# A minibinder against the DPH-type MB domain of Dph4

The target was the DPH-type MB domain of diphthamide biosynthesis protein 4 from *Candida glabrata*.

Target sequence: GLDEFNLDEFEFNEEKLEYVMTCPRCQSGGGFVLSEDMLEECIEDGLTESEEQGYQVLTQCTACSLWLKVNFF

Starting binder sequence: SPLFRRAIRIIKRMFDEAATEIIENGAEGAEKVIEEFERNGNEAVDEIEGSPLEIKALHNLVKMLTRKLKVLVRKILAQ

All structures and outcomes described here were computed, and none was tested by experiment.

## G50E and S51D

Introducing G50E and S51D into the starting design weakened predicted binding. In this binder loop, G50 had no stable partner and S51 only grazed the target's E51. The mutant could not be placed reliably, perhaps because the acidic target repelled the added carboxylates, and it was dropped.

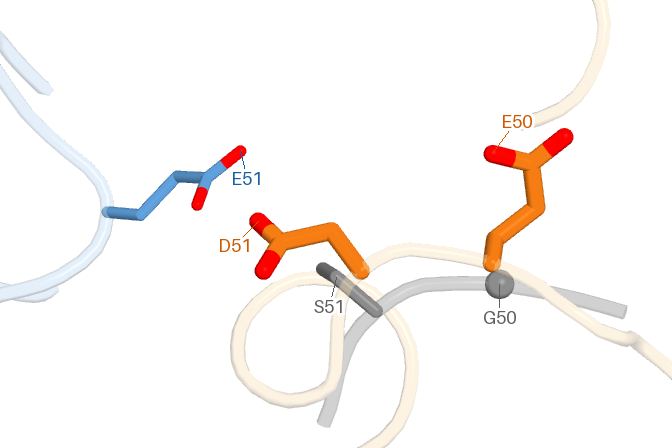
G50E and S51D near target E51, with old side chains in gray, new ones in orange and target residues in blue. The close-ups each come from a single predicted structure, whose polar contacts are dashed; the description keeps to bonds found in a majority of the models.

## L53S and K56I

L53S with K56I made the binder a poorer predicted partner, so the starting design stayed. On helix 3, L53 had rested against target E51, G54 and Y55, and K56 against target F73. No dependable binding mode emerged. Serine probably covered less surface than leucine, although the two replacements were not separated.

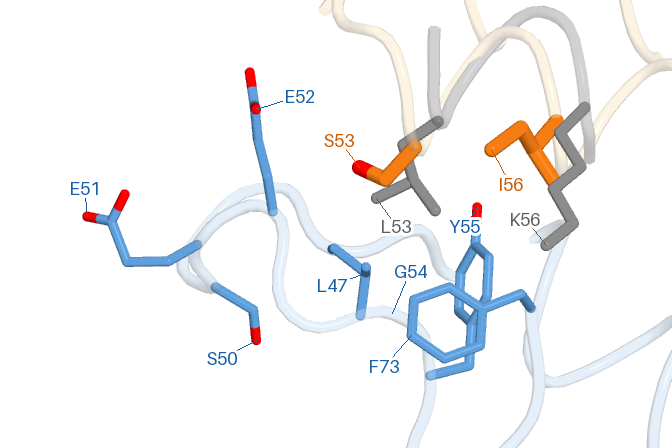
L53S and K56I with target residues including E51, G54, Y55 and F73.

## F4K and A44V

The F4K/A44V mutant was predicted to bind more avidly than the starting design and became the best design so far. F4, on helix 1, had merely brushed target I43 and Y55, whereas K4 formed a hydrogen bond to Y55. V44 on helix 2, like the alanine before it, made no lasting contact.

Elsewhere, binder K12 lost its salt bridge to target E40, and binder E54 approached the like-charged target E51. The new hydrogen bond may have outweighed these costs, but A44V could also have contributed.

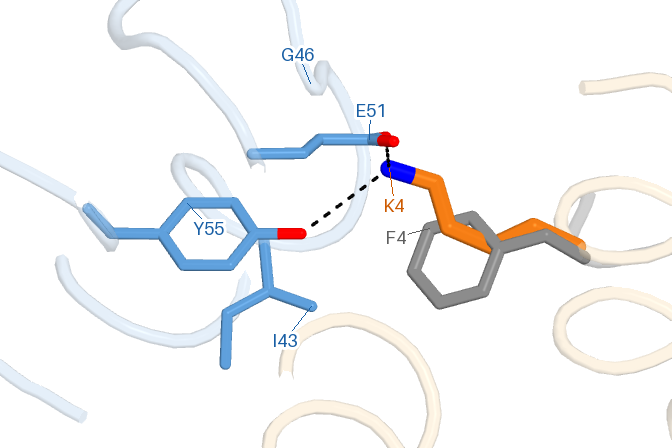
F4K beside target I43, G46, E51 and Y55.

## N60M and M64F

Against the best design so far, the N60M/M64F mutant lost heavily on predicted affinity and was discarded. N60 had touched target F73, while M64 had nestled against target E36, L39 and E40. The mutant had no trustworthy placement. A rigid ring may have fitted poorly where flexible methionine had lain, though this pair alone could not assign the loss.

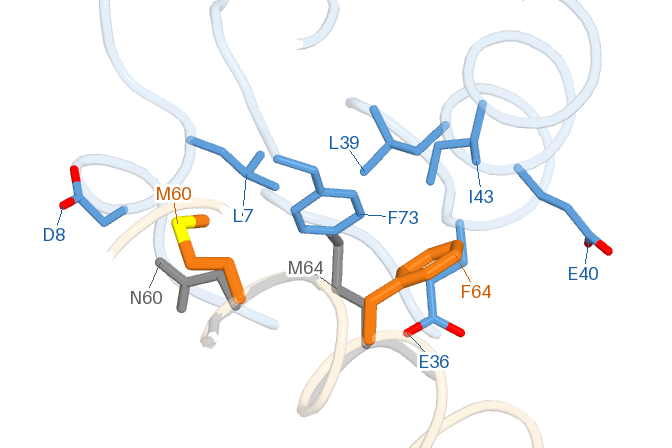
N60M and M64F, with the old binder overlaid on the new pose, near target L7, E36, L39, E40, I43 and F73.

## L3G, T20K and T66S

With L3G, T20K and T66S, predicted binding rose above that of the best design so far, and all three were kept. None of these positions held a steady target contact before or after, so the effect was presumably indirect.

Binder K4 gained a hydrogen bond to the backbone of target I43 and a salt bridge to target E49. Binder L53 settled against target Y55, and binder E54 no longer sat close to target E51. The contacts did not reveal which replacement caused these shifts.

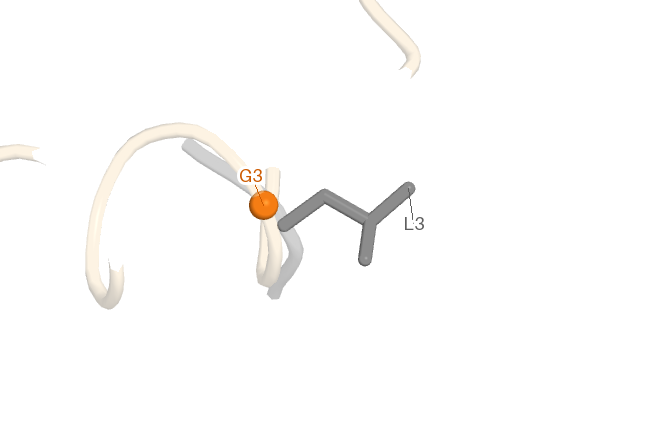
L3G, with no target residue near enough to be drawn.

## A57L and V71Y

When A57L and V71Y entered the best design so far, modelled binding weakened sharply, and neither was retained. A57 had sat against target I43 and Y55, and V71 against target L17. Both replacements added bulk at existing contacts, so crowding was a plausible reason why no reliable complex was found.

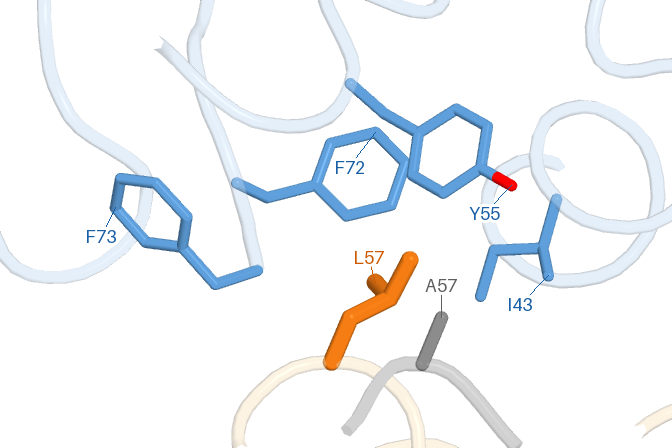
A57L among target I43, Y55, F72 and F73.

## M64H and V71H

M64H with V71H made predicted binding far worse, and the mutant was rejected. Its position on the target was uncertain. M64 had lain along target E36, L39 and E40, and V71 on target L17. Polar imidazole rings were probably poor substitutes for nonpolar side chains beside these leucines.

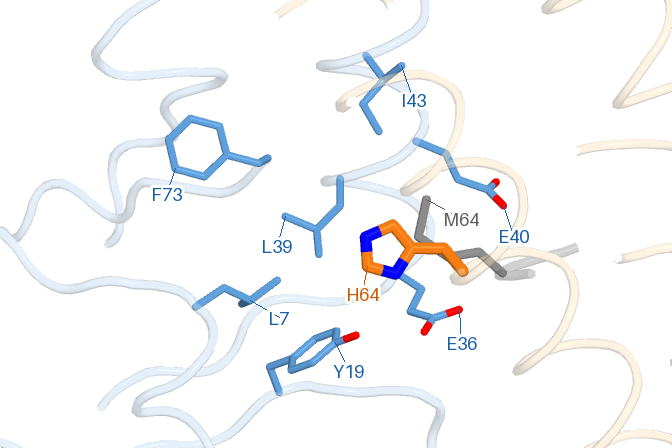
M64H with target residues including E36, L39, E40 and I43.

## S1N and M64I

The S1N/M64I mutant was expected to bind far less avidly than the best design so far and was set aside, with no convincing binding mode. S1 had lacked a stable contact, so suspicion fell on position 64. Isoleucine preserved hydrophobicity, but its shorter, β-branched shape may not have matched methionine's fit against target E36, L39 and E40.

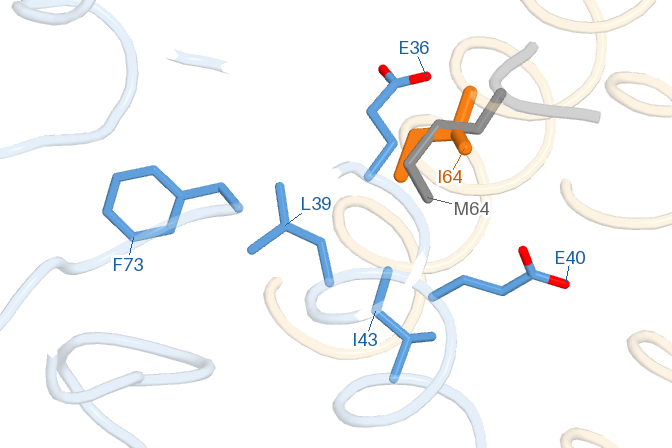
M64I facing target E36, L39, E40, I43 and F73.

## K4R, M64V and K68Y

Compared with the best design so far, the K4R/M64V/K68Y mutant lost by a wide margin on computed affinity and went no further. Its contacts could not be assigned reliably. Arginine kept the charge with which K4 had paired with target E49, but tyrosine could not reproduce K68's salt bridges to target D37 and E40. Valine again put a branched residue in place of M64. Either of those two changes might have accounted for the decline.

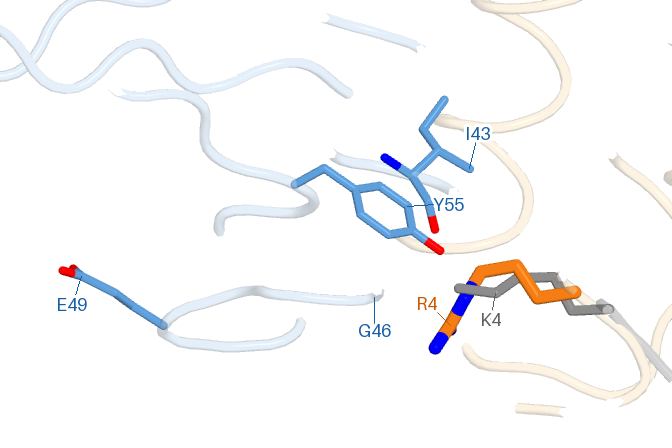
K4R near target I43, G46, E49 and Y55.

## I8N, N60I and L61R

With I8N, N60I and L61R, predicted binding fell steeply, and the best design so far stood. Binder I8, N60 and L61 had leaned on target E44, F73 and E40, respectively. The mutant's placement was doubtful. Although arginine complemented the target's charge, the loss of nonpolar packing at positions 8 and 61 may have mattered more, since glutamates also offer methylene groups to pack against.

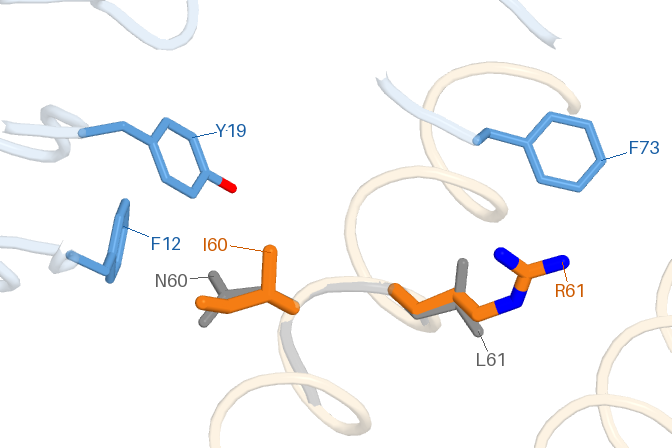
N60I and L61R, with the old binder overlaid on the new pose, beside target F12, Y19 and F73.

## K4Y, G41A and H59K

Adding K4Y, G41A and H59K to the best design so far weakened predicted binding, and the set was not kept. Y4 preserved the hydrogen bonds to target Y55 and the I43 backbone but gave up the salt bridge to E49. Positions 41 and 59 had no steady contacts in either form.

Binder L53 moved from target G54 and Y55 to L47. Meanwhile, binder K12 regained target E40, and binder E54 left the vicinity of target E49. These mixed changes did not single out a cause.

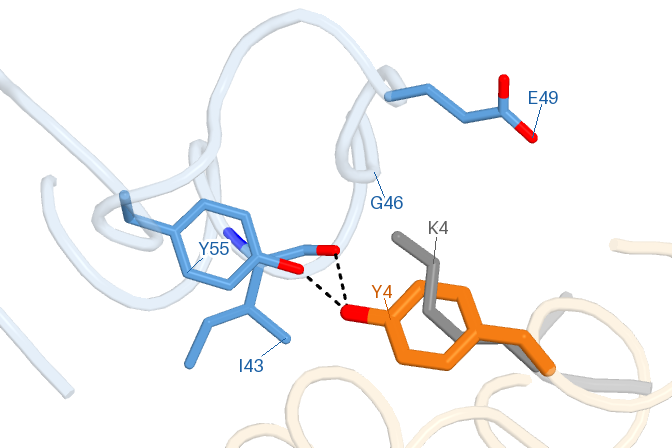
K4Y beside target I43, G46, E49 and Y55.

## L53V, A57W and R67S

L53V, A57W and R67S made modelled binding much worse and were abandoned. No credible arrangement on the target remained. L53 had touched target G54 and Y55, and A57 target I43 and Y55, where tryptophan may have been too large. Serine also removed the long side chain of R67, which had both lain against target F12 and L17 and paired with target E36.

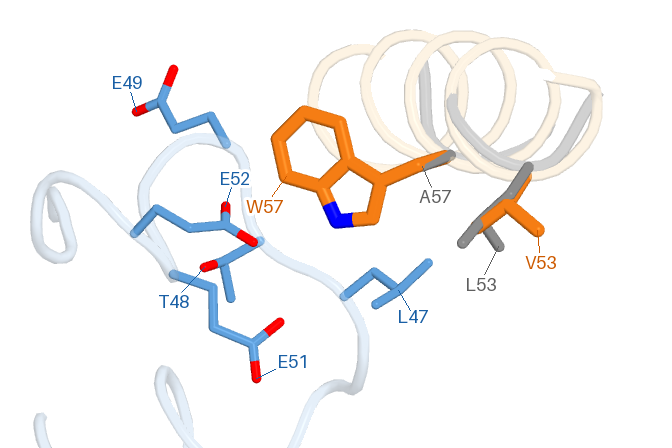
A57W and L53V, with the old binder overlaid on the new pose, near target L47, T48, E49, E51 and E52.

## K4Y and E28R

The K4Y/E28R mutant was predicted to bind slightly more avidly than the best design so far and replaced it. Y4 again kept the hydrogen bonds to target I43 and Y55 without the E49 salt bridge, while position 28 remained free of steady contacts. Binder R5 gained a hydrogen bond to the backbone of target D45, binder L53 exchanged target Y55 for E52, and binder E54 no longer lay near target E49.

Because K4Y appeared in both a loss and a small gain, its companions probably tipped the balance. E28R may have helped by making the binder more positive overall.

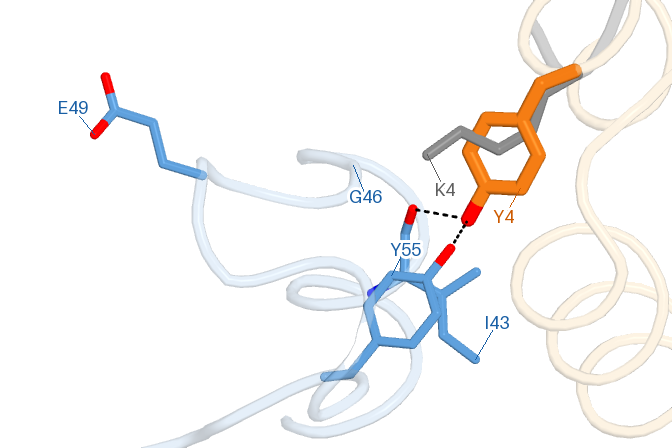
K4Y with target I43, G46, E49 and Y55.

## I23E and N60M

Against the best design so far, the I23E/N60M mutant won on predicted affinity, and both replacements were kept. N60 had by then no persistent contact, whereas M60 reached target F72 and F73. Binder I8 also gained contact with target I43, and position 23 had no steady partner before or after.

Methionine's flexible, nonpolar chain suited these aromatic rings and was the likelier source of the gain. This also suggested that M64F had driven the earlier N60M/M64F loss, although the surrounding sequences differed.

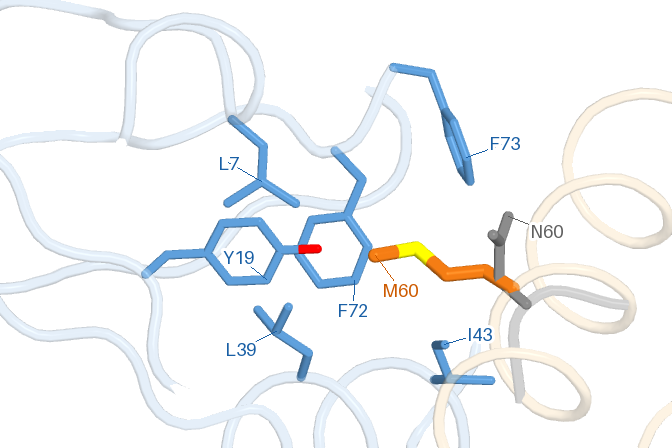
N60M among target L7, Y19, L39, I43, F72 and F73.

## The final design and what the predictions favored

The best design overall carried L3G, F4Y, T20K, I23E, E28R, A44V, N60M and T66S. It was predicted to bind far better than the start, with moderate confidence in its interface.

Final sequence: SPGYRRAIRIIKRMFDEAAKEIEENGARGAEKVIEEFERNGNEVVDEIEGSPLEIKALHMLVKMLSRKLKVLVRKILAQ

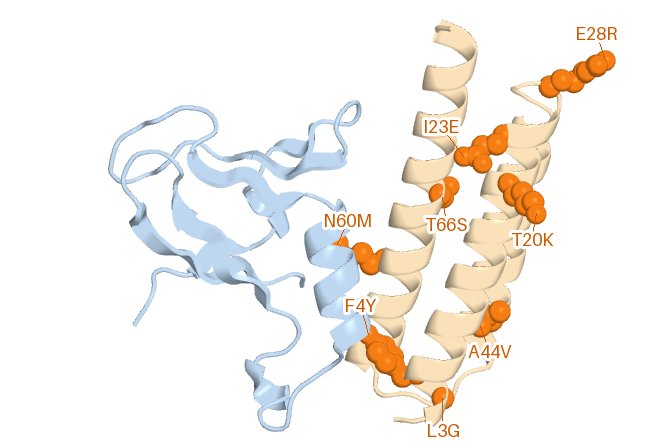
The final complex, with the target in pale blue, the binder in pale orange and side chains that differ from the start as orange spheres.

The predictions favored a nonpolar stripe on binder helix 3: a small A57 against target I43 and Y55, M60 against F72 and F73, L61 against E40 and I43, an unbranched M64 beside L39, and V71 against L17. Basic residues bordered it, with binder K12 pairing with target E44, R67 with E36, and K68 with D37 and E40. On helix 1, I8 supplied further packing, and position 4 accepted lysine or tyrosine, both able to hydrogen-bond to target Y55 and the I43 backbone.

The predictions disfavored mutants with acids at binder positions 50 and 51, smaller residues at 53, bulk at 57, polar residues at 8 and 61, rings at 71, loss of R67 or K68, or any tested replacement of M64. Each of these changes came with others, so the individual cautions remained inferences.